A phenylalanine on a target strand sits at the centre of this site, with several side chains of the starting nanobody gathered around its ring. The target is a bacterial mRNA interferase toxin of the RelE/StbE family, from a type II toxin-antitoxin system.

Target sequence: MILSGTLSAVIKYKIFLSRSSEKALKKIPKHDLRRVLAKLESLKIDPFPDGCKKLEGEAHAFRVRVGVYRIIYDVIGTNLIIFVLKIAHRKEVYR

Starting nanobody: QVQLVESGGGLVQAGGSLRLSCAASGFTFNIPLMGWYRQAPGKQRELVAAIYDNGSTVYADFVEGRFTISRGNAKNTVYLQMNSLSVEDTAVYYCATWANRGGGGLTRYWGQGTQVTVSS

Co-folded model of the target and the binder:
């Protein structure tokens, strides 16, 4: 017997990723990947978690840290959309 | 200097179509995300559609299948095909992008906007 249920009406953001962010996810060790993915899911409900920082010079773009990784994202509040712009190890800038 | 130049706006009757174009110049890096936003008088600017460098497209819910975003072969031009236009689509439409111009940070760039007016 298949039970039909009503989905809860929860307001949350949709998240989309750039090509470079997709590639970055594939390179992350499994343990850290689970934490990064969990953070991405939590941003759907709360795009401004404790510890997020606004990017300098930008009104709607933010950075959060997940261990040694950073997620850089743009929040489109009127559309409930998050564009993930970059996911990077903090040392990537020196490559 | 980095510039985004929109074209293709104008006056159109309800039910009609318009094709917007945006040409990006002055960028020396790949542009990972280009998009269209709109702003009607007295309202906040809102996303209409966006397209990633991986080809993924995003549409605002109000688009309801009427608009199609695409990128040109050079990847520095973006188009918005708008069909089945209604009065509620009247707004200034802005091209926008995110790009890294060196120095490690991403910066958002905006065009000057092109007016779309839909008459009943």
């Amino acid at each position: 017997m298949i039970l039909s249920g009503t989905l809860s009406a929860v307001i949350k953001y949709k998240i989309f990723l750039s090509r470079s962010s997709e590639k970055a996810l594939k390179k992350i060790p499994k343990h850290d990947l689970r934490r990064v993915l969990a953070k991405l899911e939590s941003l759907k409900i709360d795009p401004f978690p404790d510890g997020c920082k606004k990017l300098e010079g930008e009104a709607h773009a933010f950075r959060v840290r997940v261990g040694v990784y950073r997620i850089i994202y743009d929040v489109i509040g009127t559309n409930l959309i998050i564009f993930v712009l970059k996911i990077a190890h903090r040392k990537e800038v020196y490559r | 200097q980095v510039q985004l130049v929109e074209s293709g706006g104008g006056l159109v009757q309800a039910g009609g179509s318009l094709r917007l174009s945006c040409a990006a110049s002055g960028f020396t890096f790949n542009i990972p995300l280009m998009g269209w936003y709109r702003q009607a008088p007295g309202k906040q600017r809102e996303l209409v559609a966006a397209i990633y460098d991986n080809g993924s497209t995003v549409y605002a819910d109000f688009v309801e299948g009427r608009f199609t975003i695409s990128r040109g072969n050079a990847k520095n031009t973006v188009y918005l095909q708008m069909n089945s236009l209604s009065v509620e689509d009247t707004a200034v439409y802005y091209c926008a992008t995110w790009a890294n111009r060196g120095g490690g940070g991403l910066t958002r760039y905006w065009g000057q906007g092109t007016q779309v007016t839909v008459s009943s």

That central residue is the target's Phe83. Numbering runs sequentially along each chain and follows no antibody scheme. All structures and binding effects here are computed, and none is measured. Each mutant is made from the current lead, the best design so far, and compared with it.

## D53G

The binder's Asp53, in CDR2, makes two hydrogen bonds with target Arg19, one through its own backbone and one to the arginine's. What happens when it becomes glycine?

Prediction: The mutant is expected to be a much weaker binder. The model cannot place it reliably, but removing the side chain probably costs the bond to the target's backbone and loosens the loop.

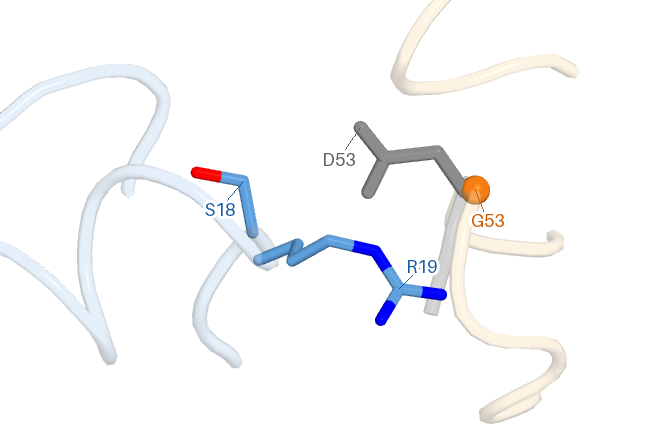
D53G laid onto the lead's pose, with the old side chain gray, the new residue orange and target Ser18 and Arg19 blue. Each close-up shows one of several predicted models, with close polar atoms joined by dashes; the text goes by what most predictions agree on, which may be fewer bonds.

## R108G

In CDR3, the binder's Arg108 forms a salt bridge with target Asp74, while its backbone hydrogen-bonds to target Glu58. How does glycine fare here?

Prediction: By the model, binding is far less likely. No dependable pose emerges, though glycine cannot form a salt bridge, which suggests that this acidic patch needs a positive partner.

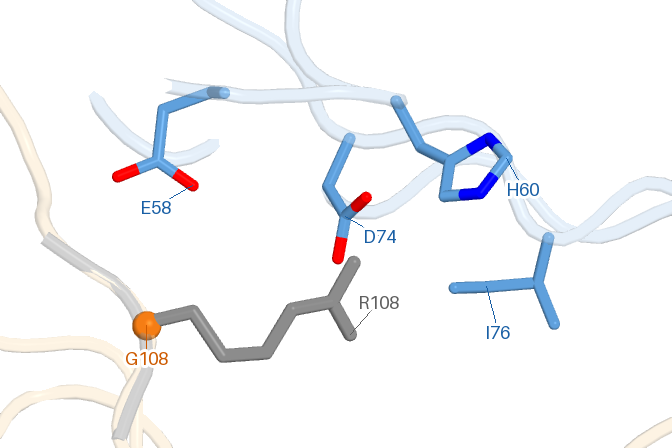
R108G on the lead's pose, beside target Glu58, His60, Asp74 and Ile76.

## D53T

Threonine offers a hydroxyl in place of a carboxylate. Can it take over from the binder's Asp53 opposite target Arg19?

Prediction: A much weaker binder is expected, and its placement is uncertain. A neutral, branched side chain may be a poor match for the backbone bond that aspartate makes.

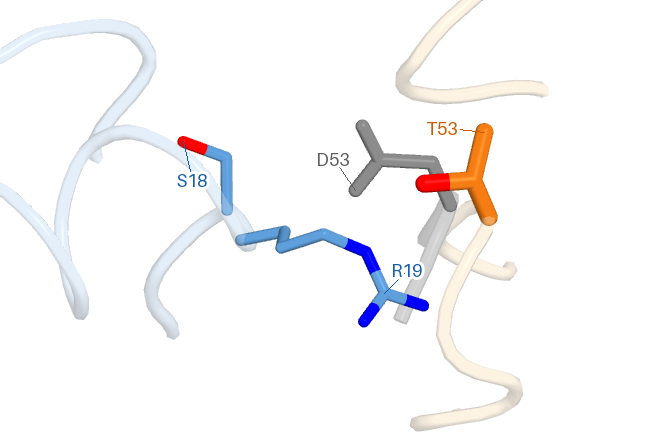
D53T overlaid on the lead's pose, near target Ser18 and Arg19.

## L106R

The binder's Leu106, in CDR3, rests against target Leu85. What does a long, charged arginine do in its place?

Prediction: The model finds this mutant less likely to bind and settles on no clear pose. Putting a charge against a hydrophobic side chain is a plausible cause.

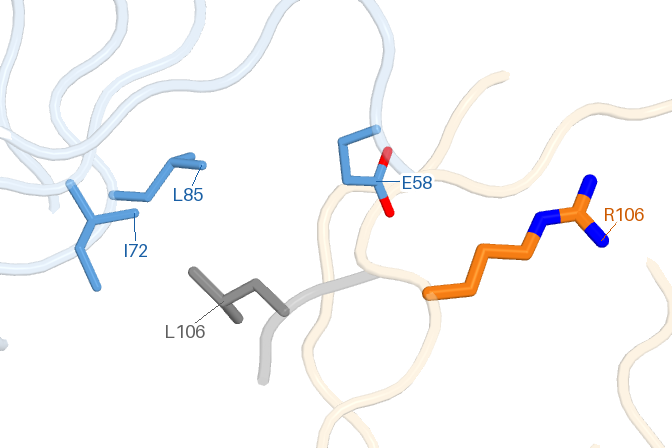
L106R on the lead's pose, with target Glu58, Ile72 and Leu85.

## G102R/L106R

The binder's Gly102, also in CDR3, has no consistent target contact. What if it becomes arginine together with Leu106, the partner of target Leu85?

Prediction: This pair is expected to be a weaker binder, again with no reliable pose. L106R alone could account for that, leaving the effect of G102R unclear.

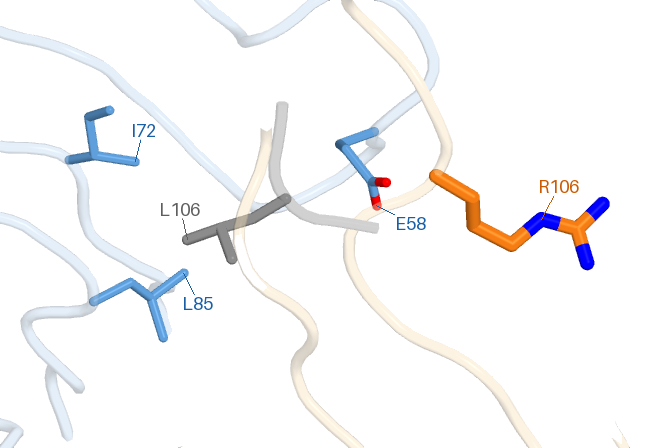
The double mutant's L106R laid onto the lead's pose, near target Glu58, Ile72 and Leu85.

## Y52K/T107I

The binder's Tyr52, in CDR2, lies across target Phe16, Leu17, Ser18 and Phe83, and hydrogen-bonds to the Phe16 backbone. Its Thr107, in CDR3, only grazes target Glu58. How do lysine and isoleucine, respectively, compare?

Prediction: The mutant is far less likely to bind, by the model, and its contacts cannot be read with confidence. A charge replacing a well-packed ring is the likelier culprit, but the two mutations are not separated.

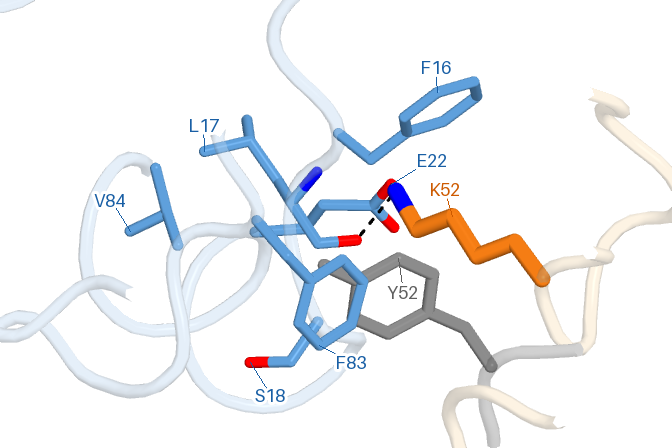
Y52K among target Phe16, Leu17, Ser18, Glu22, Phe83 and Val84.

## N54Y

In CDR2, the binder's Asn54 leans on target Arg19 and hydrogen-bonds to target Glu22. What changes with a bulky tyrosine?

Prediction: Expected binding is about the same, and the starting design remains the current lead. Tyrosine still lies against Arg19, but the Glu22 bond goes, as does the backbone bond from binder Arg108 to target Glu58. Neither bond seems essential, or the ring may compensate.

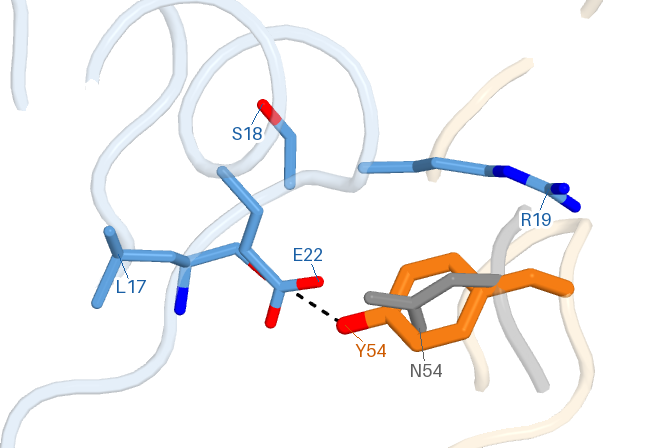
N54Y beside target Leu17, Ser18, Arg19 and Glu22.

## D53S

Serine carries a hydroxyl without threonine's branch. How does it serve in place of the binder's Asp53, the hydrogen-bonding partner of target Arg19?

Prediction: It is expected to give a weaker binder, though the loss is smaller than with glycine or threonine. The pose is uncertain. All three replacements lack the carboxylate, which points to that group as the useful feature.

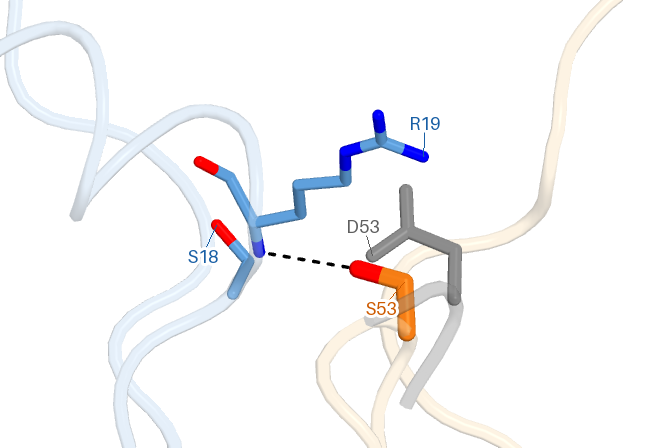
D53S next to target Ser18 and Arg19.

## L106F

Suppose the binder's Leu106, which touches target Leu85, stays hydrophobic but grows into phenylalanine. What follows?

Prediction: The mutant is expected to be a stronger binder and becomes the current lead. The ring reaches target Ile72 and Lys86 as well as Leu85, and this wider coverage probably explains the gain. Elsewhere, binder Trp98 trades packing against target Glu58 and Ala61 for Phe83, and binder Gln44 leaves target Thr78.

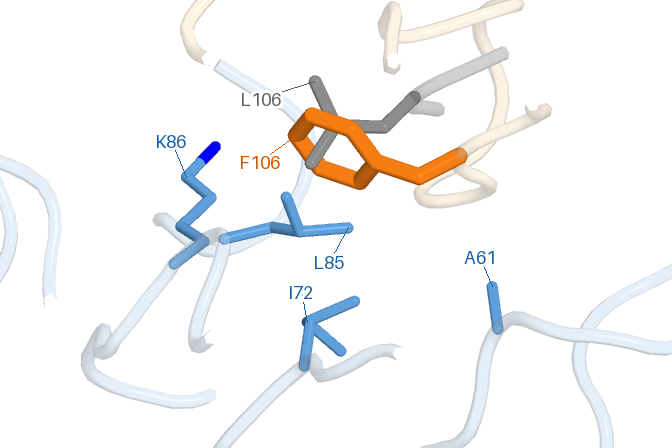
L106F with target Ala61, Ile72, Leu85 and Lys86.

## L33V

The binder's Leu33, in CDR1, presses against target Phe83. Does it matter if it becomes valine, one carbon smaller?

Prediction: Binding becomes less likely, by the model. Valine only brushes Phe83, so it appears too short to pack against the ring.

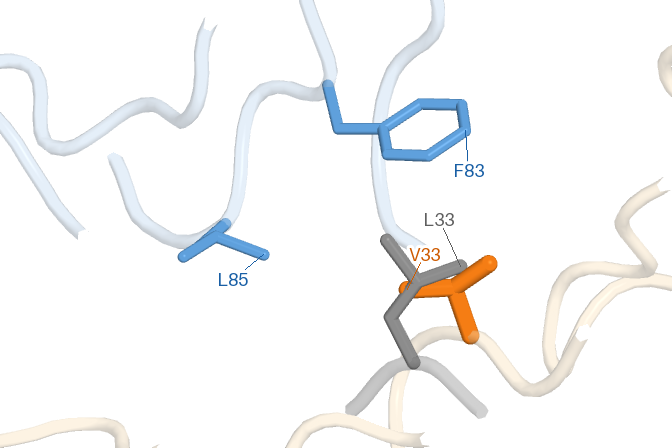
L33V near target Phe83 and Leu85.

## P32L/F106L

The binder's Pro32, in CDR1, makes no lasting target contact, while its Phe106 covers target Ile72, Leu85 and Lys86. What if both become leucine?

Prediction: A stronger binder is expected, and it takes over as the current lead. Leu32 lightly touches target Ser20 and Leu85, and Leu106 holds Ile72 and Leu85. The binder's Trp98 and Gln44 regain their starting contacts.

Because F106L restores the original residue, this mutant differs from the start only by P32L, which therefore earns the predicted gain over the start. Such faint contacts hardly explain it; removing proline may let CDR1 settle differently.

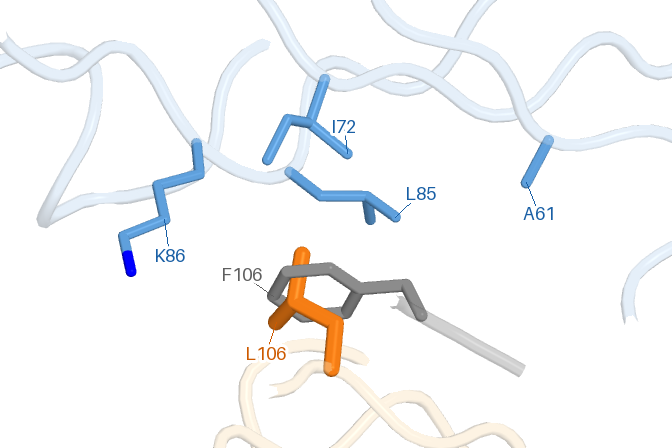
F106L among target Ala61, Ile72, Leu85 and Lys86.

## V58L/G103W

In CDR2, the binder's Val58 sits against target Phe16 and Phe83. Its Gly103, in CDR3, skims target Val93, Tyr94 and Arg95. What comes of enlarging them to leucine and tryptophan?

Prediction: The model rates the mutant less likely to bind. Leu58 keeps both phenylalanines, Trp103 meets target Tyr94, and binder Asp53 adds packing against target Arg19. These contacts do not explain the loss, and neither mutation can be singled out.

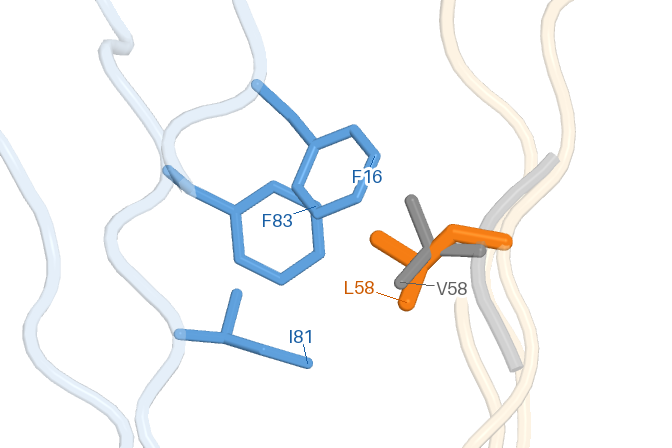
V58L with target Phe16, Ile81 and Phe83.

## Y52M

The binder's Tyr52 still touches target Phe16, Leu17, Ser18 and Phe83, with a hydrogen bond to the Phe16 backbone. How does methionine, with neither ring nor hydroxyl, perform?

Prediction: This mutant is more likely to bind, by the model, so Y52M joins P32L in the current lead. Met52 gives up Phe16 but keeps the other three partners. Binder Leu32 now packs against target Leu85, and binder Asp53 against target Arg19. In the binder's framework, Leu47 gains target Ile76 but loses its backbone bond to target Asn79, and Gln44 leaves target Thr78. A flexible, uncharged chain may let the surrounding surfaces fit better.

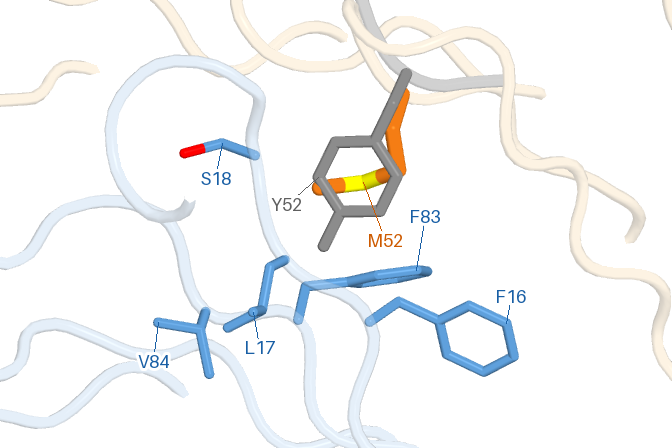
Y52M among target Phe16, Leu17, Ser18, Phe83 and Val84.

## G103D

In the current lead, the binder's Gly103 has no regular partner on the target. What does a negatively charged aspartate do there?

Prediction: The mutant is about as likely to bind, by the model, and is not carried forward. Aspartate finds no stable contact either, and probably faces solvent.

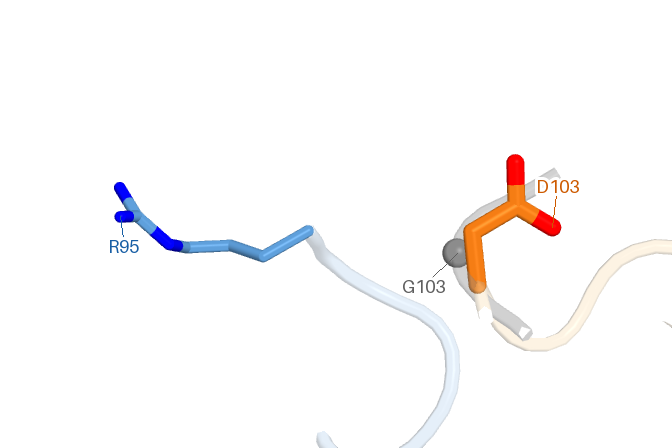
G103D shown with target Arg95.

## G103N

Does neutral asparagine behave differently in place of the binder's unengaged Gly103?

Prediction: Expected binding is essentially unchanged, and glycine stays. Asparagine also forms no lasting contact, suggesting that small polar groups here have little bearing on the interface.

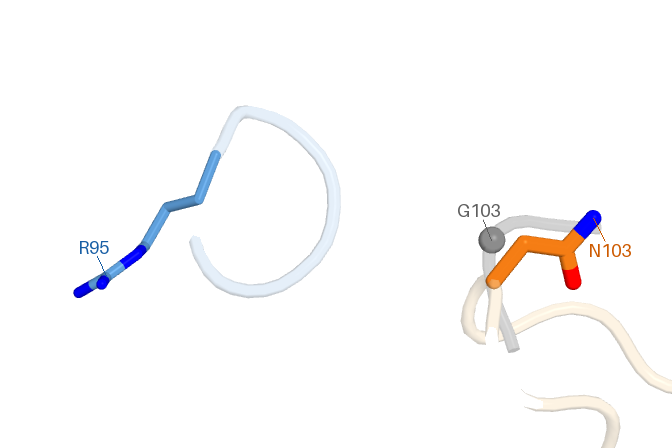
G103N shown with target Arg95.

## L32F/N54D

The binder's Leu32 contacts target Leu85. Its Asn54 rests on target Arg19 and hydrogen-bonds to target Glu22 and the backbone of target Leu17. What happens with phenylalanine at 32 and aspartate at 54?

Prediction: The mutant is expected to be a much weaker binder. Phe32 still touches Leu85, but Asp54 puts a negative charge close to Glu22 and loses asparagine's contacts. Other contacts shift too, with binder Val58 leaving target Ile81. Repulsion is the likeliest cause, since neutral tyrosine at 54 is tolerated in the starting design, although L32F may contribute.

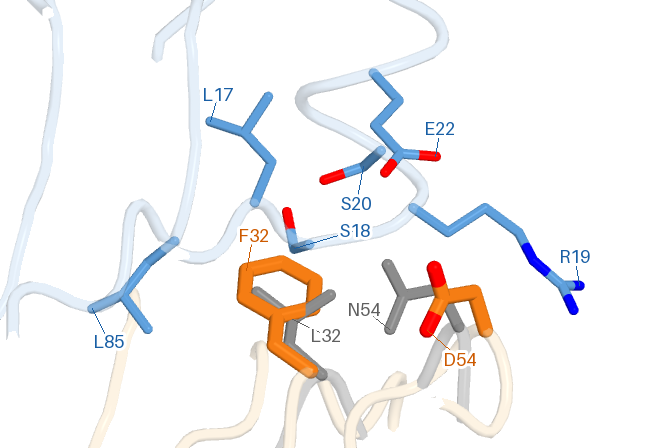
L32F/N54D with target Leu17, Ser18, Arg19, Ser20, Glu22 and Leu85.

## What the target wants

The best design overall carries P32L/Y52M and is expected to be a much stronger binder than the start, with a confidently modelled interface.

Final nanobody: QVQLVESGGGLVQAGGSLRLSCAASGFTFNILLMGWYRQAPGKQRELVAAIMDNGSTVYADFVEGRFTISRGNAKNTVYLQMNSLSVEDTAVYYCATWANRGGGGLTRYWGQGTQVTVSS

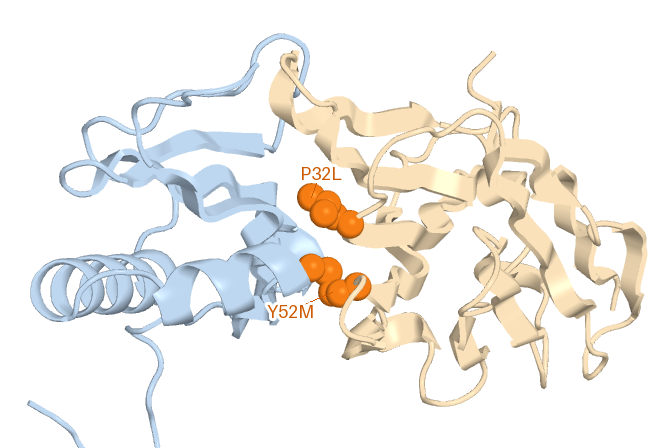
The whole final complex, with the target pale blue, the binder pale orange and the side chains that differ from the start as orange spheres.

The predictions favor a hydrophobic surround for target Phe83, supplied by binder Leu33, Ala50, Met52 and Val58. Leucine is preferred to valine at 33, and methionine to tyrosine at 52. Target Leu85 is covered by binder Leu32, Trp98 and Leu106. Leucine beats proline at 32, while 106 suits leucine or phenylalanine; the latter is untested alongside Leu32.

Around this core, the model favors aspartate at binder position 53 for the backbone of target Arg19, a neutral residue at 54 beside target Glu22, and arginine at 108 for target Glu58 and Asp74. Binder position 103 tolerates small polar residues without predicted benefit.

The predictions argue against replacing the binder's Asp53 or Arg108, shortening its Leu33, or putting arginine at 106. Less certainly, because the evidence comes from paired mutations, they also disfavor lysine at 52, an acid at 54, and added bulk at 58 and 103 together.